# Redesigning a nanobody against a glyoxalase-superfamily protein

The target, a Bacteroidota protein of the glyoxalase/bleomycin resistance protein/dioxygenase superfamily: MTFRYARHTTDLKRIEKFYTEIVGLQKLGSFEAHEEYDGIFLGIPGLDWHLEFTVSPEKPHSKFDEDDILVFYKDSPAELASMRSIIERHHIPFETPKNPYWSRYGLMISDPDGYKIMFALKHQS

The starting binder, a 121-residue nanobody: QVQLQESGGGLVQAGGSLRLSCAASGTTVSRVNVGWYRQAPGKEREFVAAIVSDGRLIYADSVKGRFTISRDNAKNTVYLQMNSLKPEDTAVYYCAVAYDEAAIFHKPDYWGQGTQVTVSS

Folding the sequences together gives this model.
């Protein structure tokens, strides 16, 4: 199964910087001026998923809830610790999840648009 | 059934231009997604550019502003116009068909045989 998450935003460079420098994704490509939309693709080459962000002349109208979360699973405690170090080095504040289920399983921050991002350990042992 | 034949490769000096062609049979290029990829010796194959069935043009950062992808529906052919070529553009160039747009970055469905592009300094 192939998965794509597509979202409207206001600033592609700010989004690209966050998802490449903090989350560790690669810029896979971009398009300009397709029916007044510009866009970027972020992911890991060869994986079955990627993120897409677009801008247009019209600003985003989307609303989100504190429980709307994108979760990136890490395979080991060492990878999660590396993620914590990256977040701290960039002075990004950690947040407390509203749903207490998530408080035990990882690290929560906001992306530049205020959407919640969780880094969680794939296994809880 | 789907066959893709690249042509137009060759030797060119840095700063020069080439136009690659991808002639398709067994599919209609306006109804699928068509991409160009390249593989330099000792490197992994990388995405270069794609034209989506709806006409959207997607480029890798390394070629943006220098390369232009286009489609001629009457000839069932996709082109890659490569301008301002650099030695780092030296590679075998492949075209590929992807039925799902997301597969452009994951795993295209059919591949051509490739055409060599060599850029000398």
């Amino acid at each position: 199964m192939t998965f794509r998450y597509a979202r409207h935003t206001t600033d592609l460079k700010r989004i690209e910087k966050f998802y490449t420098e903090i989350v560790g994704l690669q810029k896979l490509g971009s398009f300009e001026a397709h029916e007044e939309y510009d866009g970027i693709f972020l992911g890991i080459p060869g994986l079955d998923w990627h993120l897409e962000f677009t801008v247009s002349p019209e600003k985003p109208h989307s609303k989100f809830d504190e429980d709307d979360i994108l979760v990136f699973y890490k395979d080991s405690p060492a990878e999660l610790a590396s993620m914590r170090s990256i977040i701290e080095r960039h002075h990004i504040p950690f947040e407390t999840p509203k749903n207490p289920y998530w408080s035990r399983y990882g690290l929560m921050i906001s992306d530049p648009d205020g959407y919640k991002i969780m880094f969680a350990l794939k296994h809880q042992s | 059934q789907v066959q893709l034949q690249e042509s137009g490769g060759g030797l060119v000096q840095a700063g020069g231009s080439l136009r690659l062609s991808c002639a398709a049979s067994g599919t209609t290029v306006s109804r699928v997604n068509v991409g160009w990829y390249r593989q330099a010796p000792g490197k992994e194959r990388e995405f270069v550019a794609a034209i989506v069935s709806d006409g959207r043009l997607i480029y890798a950062d390394s070629v943006k502003g220098r390369f232009t992808i286009s489609r001629d529906n009457a000839k069932n052919t996709v082109y890659l116009q490569m301008n301002s070529l650099k030695p780092e553009d030296t590679a075998v160039y492949y075209c590929a068909v992807a039925y799902d747009e997301a597969a452009i970055f994951h795993k295209p469905d059919y591949w051509g045989q490739g055409t060599q592009v060599t850029v000398s300094s």

The site consists mostly of strands and loops. The binder's CDR2 loop lies along target Gly29 to His34, while its CDR3 loop reaches target Arg4, Leu28, Phe41 and the loop from Gly46 to Asp48. Binder framework residues Asp61 and Lys64 form salt bridges with target Lys27 and Glu32, respectively. Numbering is sequential along each chain, not by an antibody scheme.

All structures and outcomes here come from computation rather than measurement. Each step changes the parent, the best binder so far, and is judged against it.

## Step 1: Gly55 to Ser and Ile58 to Phe

Problem: State whether these CDR2 changes are predicted to be favourable or unfavourable for binding.

Solution: Strongly unfavourable, so the parent stays. In the parent, Gly55 grazes target His34, and Ile58 rests against target Gly29 and Phe41. The variant cannot be placed reliably on the target, leaving no new contacts to inspect. A phenyl ring may fit poorly where isoleucine sits, but the serine could also be responsible.

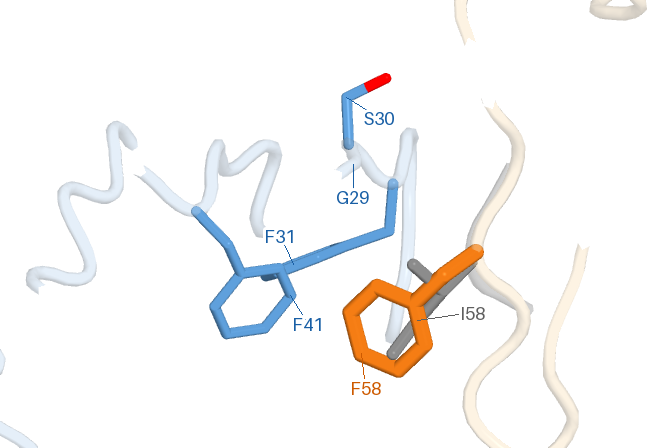
Binder Ile58 to Phe, with the old side chain in gray, the new one in orange, and target Gly29, Ser30, Phe31 and Phe41 in blue. The close-ups each come from a single predicted structure, whose polar contacts are dashed; some don't hold up in repeat predictions, and the text doesn't count them.

## Step 2: His106 to Gly

Problem: After this CDR3 change, how well is the binder expected to bind?

Solution: Probably better than before, and the variant becomes the parent. His106 lies against target Leu47 and Asp48, whereas glycine only skims that loop. The gains appear elsewhere: binder Asp100 now meets and hydrogen-bonds to target Thr2, and binder Glu101 settles against target Arg4. Removing the side chain may give CDR3 the room or flexibility to seat itself better.

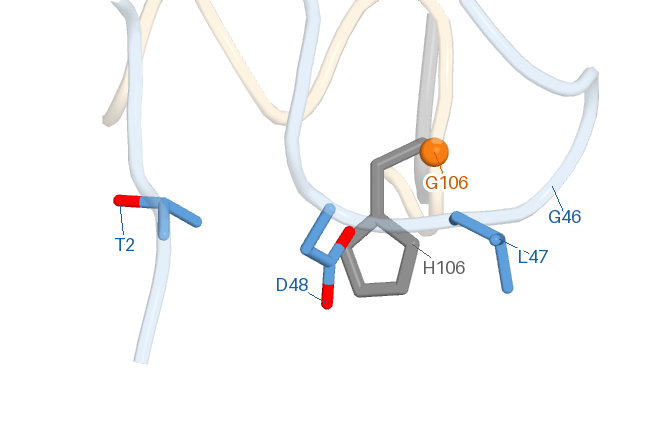
Binder His106 to Gly, beside target Thr2, Gly46, Leu47 and Asp48.

## Step 3: Arg56 to Ser and Asp100 to Asn

Problem: Is the modelled interaction likely to be reinforced by these changes?

Solution: No, it is likely to be greatly undermined, and the parent stays. In CDR2, Arg56 covers target Phe31 and His34; the short serine hydrogen-bonds to His34 but no longer reaches Phe31. In CDR3, Asn100 loses the aspartate's hydrogen bond to target Thr2. Binder Lys107 also loses its backbone hydrogen bond to target Asp48. Both loops give something up, so neither change can take the blame alone.

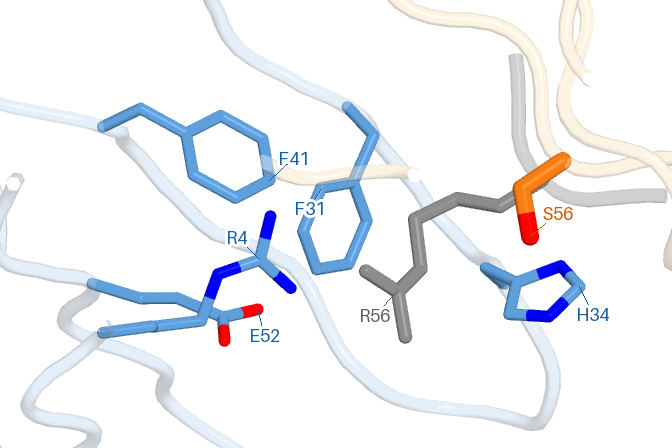
Binder Arg56 to Ser, among target Arg4, Phe31, His34 and Glu52.

## Step 4: Arg56 to Tyr and Asp100 to Ser

Problem: What is the predicted binding verdict on this pair?

Solution: Unfavourable, with much weaker binding expected, so the parent stays. No dependable model of the complex emerges to show what replaces the contacts of Arg56 with target Phe31 and His34, or of Asp100 with target Thr2. Tyrosine's rigid ring may fit less readily than a flexible chain, although its effect cannot be separated from the serine's.

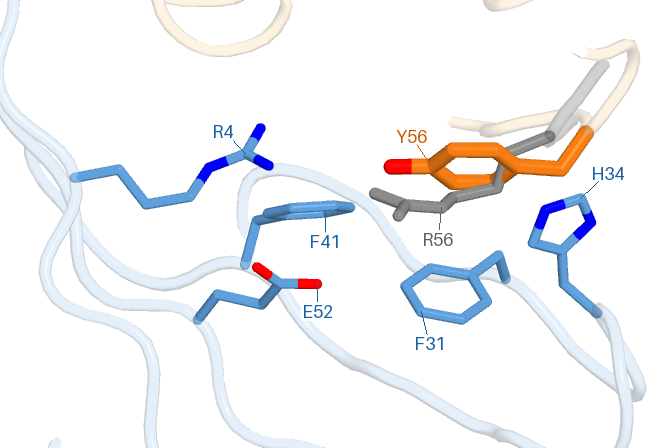
Binder Arg56 to Tyr, among target Arg4, Phe31, His34 and Glu52.

## Step 5: Ala102 to Asn and Ala103 to Tyr

Problem: A colleague asks whether this CDR3 variant should bind more poorly or more strongly than the parent. What is your opinion?

Solution: Predicted binding is comparable, and the parent stays. Ala102 contacts target Thr2, while Asn102 hydrogen-bonds to target Thr2 and Arg4 and reaches His50. Tyr103 leans on target Thr2, which Ala103 only brushes. However, binder Asp100 sits less snugly against that threonine, and binder Lys107 loses its backbone bond to target Asp48. The gains and losses may cancel.

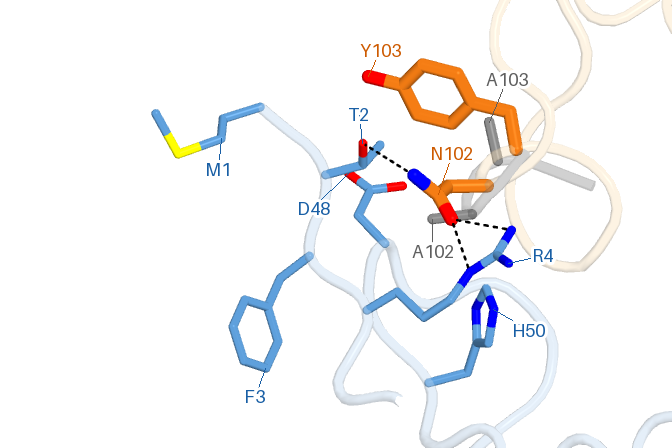
Binder Ala102 to Asn and Ala103 to Tyr, near target Thr2, Arg4, Asp48 and His50.

## Step 6: Asp54 to Asn and Arg56 to His

Problem: Is this CDR2 variant predicted to be an improvement on the parent?

Solution: No, it is a step backward and is set aside. His56 keeps the arginine's contacts with target Phe31 and His34, but Asn54 loses the aspartate's faint touch on His34. Binder Asp100 and Ala102 also lose close contact with target Thr2. Reaching the two target rings is apparently not enough, and the cost may lie at position 54 or in CDR3.

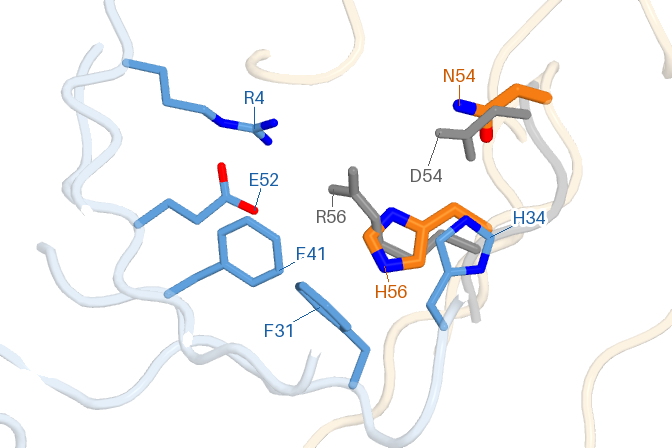
Binder Asp54 to Asn and Arg56 to His, near target Arg4, Phe31, His34 and Glu52.

## Step 7: Leu57 to Lys

Problem: State whether this CDR2 change is predicted to be favourable or unfavourable for binding.

Solution: Neither; it looks neutral, and the parent stays. Leucine and lysine both make only glancing contact with target Ser30 and Phe31, which probably explains why a new charge matters so little. Some CDR3 contact with target Thr2 and Asp48 is lost without evident cost.

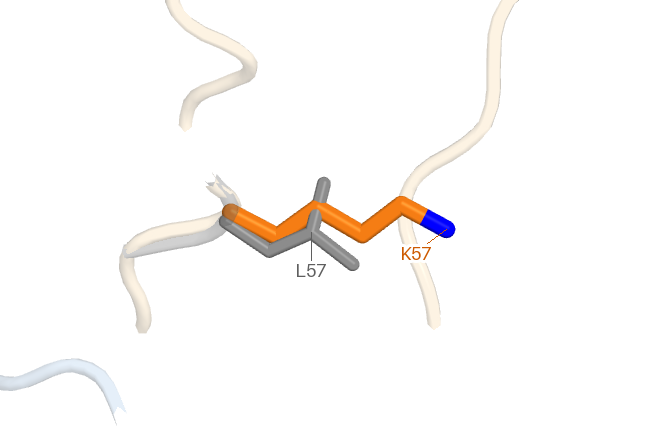
Binder Leu57 to Lys, with no target residue near enough to be drawn.

## Step 8: Asp100 to Gly and Gly106 to Asp

Problem: After these CDR3 changes, how well is the binder expected to bind?

Solution: Probably less well than before, so the parent stays. Gly100 gives up the hydrogen bond to target Thr2. Asp106 supplies its own bond to that threonine, but also lies against target Asp48, where like charges may repel. Binder Glu101 and Ala102 lose their close fit with target Arg4 and Thr2, respectively. Moving a hydrogen bond to another residue seems not to preserve the loop's seating.

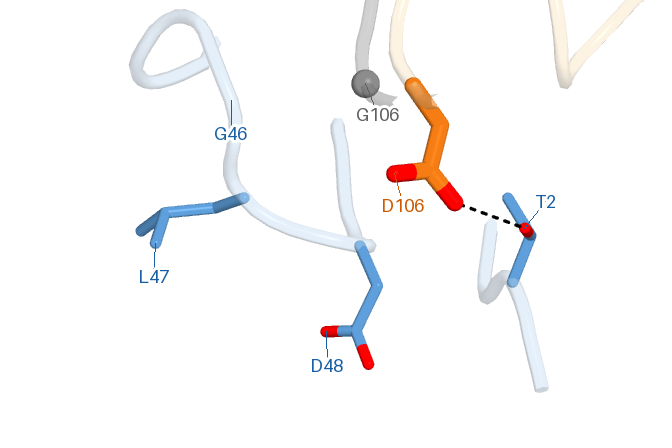
Binder Gly106 to Asp, beside target Thr2, Gly46, Leu47 and Asp48.

## Step 9: Gly106 to His and Lys107 to Asn

Problem: Is the modelled interaction likely to be reinforced by this CDR3 pair?

Solution: No, it is likely undermined, and the parent stays. Unlike glycine, His106 nestles against target Leu47, Asp48 and Trp49, with hydrogen bonds to the Leu47 backbone and His50. Yet Asn107 makes no lasting contact, losing the lysine's backbone bond to target Asp48. The contacts that binder Asp100 and Glu101 gain in step 2 also vanish. A well-connected residue may therefore cost its neighbours more than it contributes.

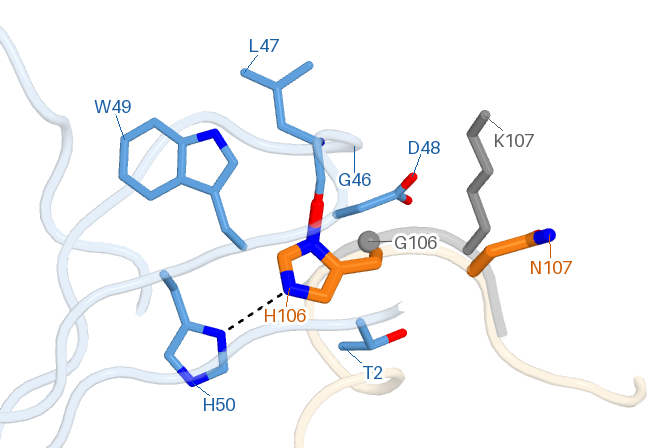
Binder Gly106 to His and Lys107 to Asn, beside target Thr2 and Gly46 through His50.

## Step 10: Gly55 to His and Gly106 to Leu

Problem: What is the predicted binding verdict on replacing these glycines?

Solution: Unfavourable, with weaker binding expected, so the parent stays. Both glycines make only light contact. His55 adds hydrogen bonds to target His34 and Glu35, and Leu106 lies along target Gly46 to Asp48. Once again, binder Asp100 loses its hold on target Thr2, and binder Glu101 its close fit with target Arg4. The repetition suggests that bulk at 106 displaces CDR3, though His55 may contribute.

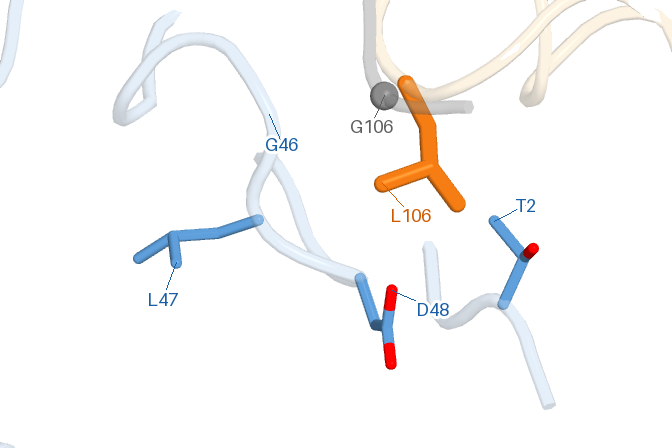
Binder Gly106 to Leu, beside target Thr2, Gly46, Leu47 and Asp48.

## Step 11: Ile58 to Gly and Tyr59 to Asp

Problem: A colleague asks whether this CDR2 variant should bind more poorly or more strongly than the parent. What would you say?

Solution: It is predicted to bind far more poorly, and the parent stays. Ile58 covers target Gly29 and Phe41, while Tyr59 pairs backbone to backbone with target Ser30. The variant finds no trustworthy placement. Glycine removes a hydrophobic side chain, and both new residues are poor strand formers, so the backbone pairing may suffer too.

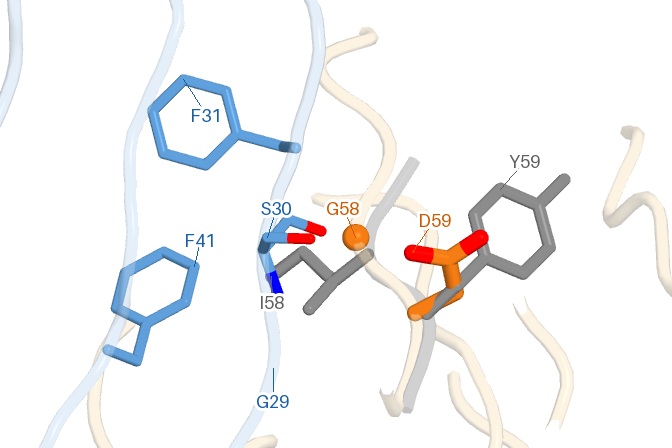
Binder Ile58 to Gly and Tyr59 to Asp, near target Gly29, Ser30, Phe31 and Phe41.

## Step 12: Arg56 to Met and Lys107 to Asn

Problem: Is this variant predicted to be an improvement on the parent?

Solution: Yes, and both changes are carried forward. Met56 keeps the contacts with target Phe31 and His34 without placing a positive charge near target Arg4. Asn107 trades the lysine's backbone bond for side-chain hydrogen bonds to target Asp48 and the Gly46 backbone. Binder Asp54 gains a hydrogen bond to target His34, although binder Asp100 lets go of target Thr2.

Either change could drive the gain. Asn107 makes no lasting contact beside His106 in step 9, so its usefulness may depend on the neighbouring glycine.

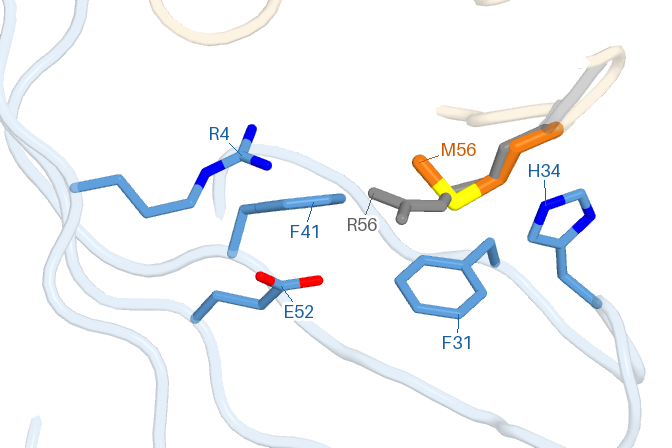
Binder Arg56 to Met, among target Arg4, Phe31, His34 and Glu52.

## Step 13: Glu101 to Pro

Problem: State whether this CDR3 change is predicted to be favourable or unfavourable for binding.

Solution: Neither; it looks neutral, and the parent stays. Glu101 forms a salt bridge with target Arg4, which proline scarcely reaches. Meanwhile, binder Asp100 recovers its hydrogen bond to target Thr2. Perhaps that bond compensates, or perhaps the salt bridge is worth little once the cost of taking charges out of water is paid.

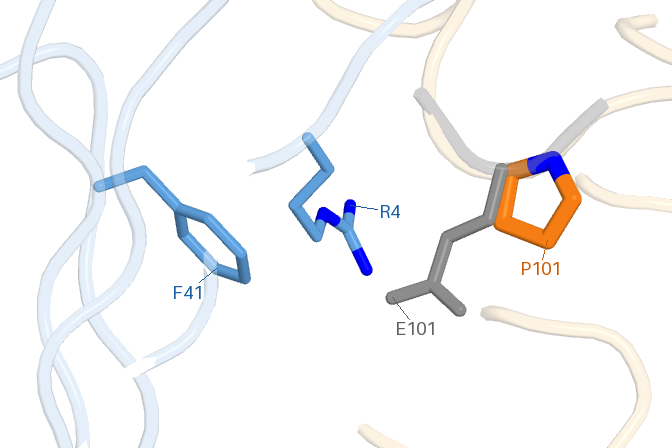
Binder Glu101 to Pro, beside target Arg4 and Phe41.

## Step 14: Leu57 to Lys

Problem: After this change is made in the current parent, how well is the binder expected to bind?

Solution: Probably about as well as before, so leucine stays. As in step 7, either residue merely brushes target Ser30 and Phe31. Binder Asn107 draws closer to target Asp48 and adds a backbone hydrogen bond, without evident benefit.

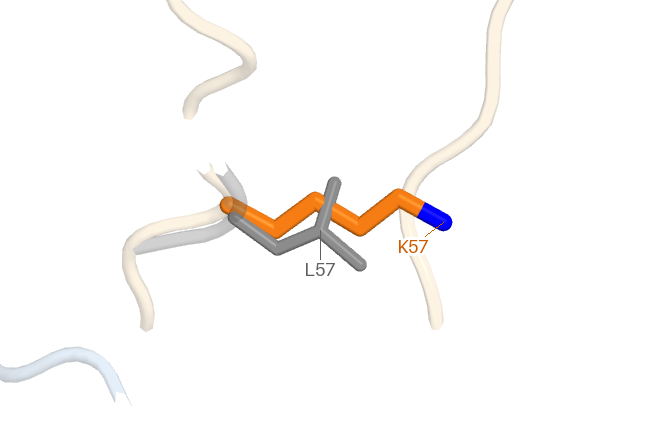
Binder Leu57 to Lys, with no target residue within drawing range.

## Step 15: Glu101 to Met and Ala103 to Gln

Problem: Is the modelled interaction likely to be reinforced by these CDR3 changes?

Solution: Yes, it is likely reinforced, and the variant becomes the parent. Met101 gives up the salt bridge but still lies along target Arg4 and now reaches target Phe41. Gln103 rests on target Thr2, which alanine only grazes. Binder Asp100 regains its bond to target Thr2, binder Ala102 meets target Arg4, and binder Asn107 adds a backbone bond to target Asp48. A flexible hydrophobic chain plausibly suits the surface formed by arginine's stalk and a phenyl ring, but neither change is tested alone.

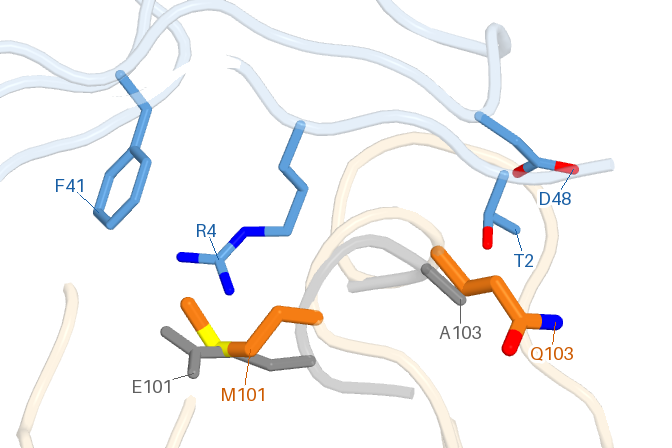
Binder Glu101 to Met and Ala103 to Gln, near target Thr2, Arg4, Phe41 and Asp48.

## Step 16: Leu57 to Phe and Phe105 to Leu

Problem: What is the predicted binding verdict on this exchange?

Solution: Unfavourable, with much weaker binding expected, so the parent stays. Position 57 remains at the fringe of target Ser30 and Phe31. In CDR3, Phe105 sits among target Leu28, Phe41 and His50, its backbone hydrogen-bonded to that of target Gly46. Leu105 keeps only the contact with Phe41. Losing the ring at 105 is the likelier cause, though Phe57 is not tested separately.

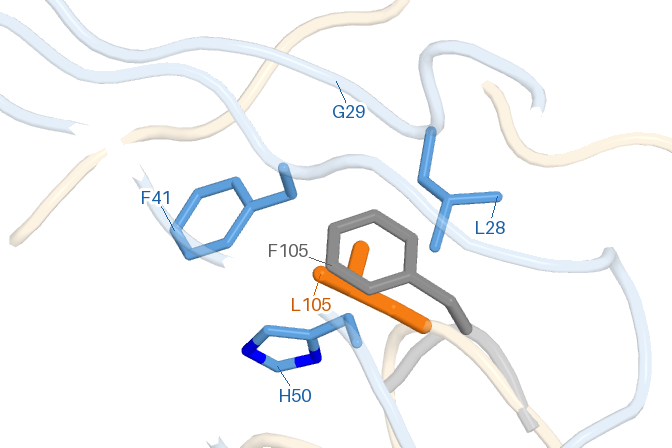
Binder Phe105 to Leu, among target Leu28, Gly29, Phe41 and His50.

## The resulting design

The best design comes from step 15 and is predicted to bind far better than the start, with a confidently modelled interface. It carries Arg56 to Met, Glu101 to Met, Ala103 to Gln, His106 to Gly and Lys107 to Asn.

Its sequence: QVQLQESGGGLVQAGGSLRLSCAASGTTVSRVNVGWYRQAPGKEREFVAAIVSDGMLIYADSVKGRFTISRDNAKNTVYLQMNSLKPEDTAVYYCAVAYDMAQIFGNPDYWGQGTQVTVSS

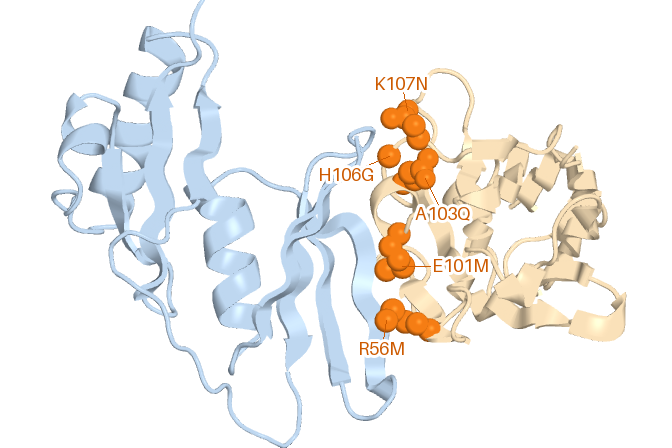
The whole final complex, with the target in pale blue, the binder in pale orange, and side chains that differ from the start as orange spheres.

## What this target wants from a binder

The predictions favour a hydrophobic centre around target Phe41, formed by binder Ile58, an aromatic Phe105 and a flexible Met101. They also favour Met56, a long, uncharged chain across target Phe31 and His34. Both methionines arrive with partner changes, so their individual value is inferred.

Polar contacts surround this centre. Binder Tyr59 pairs with the backbone of target Ser30, and binder Asp61 and Lys64 keep their salt bridges. Binder Asp54, Asp100 and Asn107 hydrogen-bond to target His34, Thr2 and the Gly46 to Asp48 loop, respectively. Glycine at 106 is the best-isolated gain, apparently letting its neighbours settle, while position 57 tolerates lysine.

The predictions argue against histidine at 106. From paired changes, they also disfavour aspartate or leucine there, replacing Ile58 or Phe105, and serine, tyrosine or histidine at 56. Above all, they favour changes that keep the whole loop seated over those that add contacts at one residue at its neighbours' expense.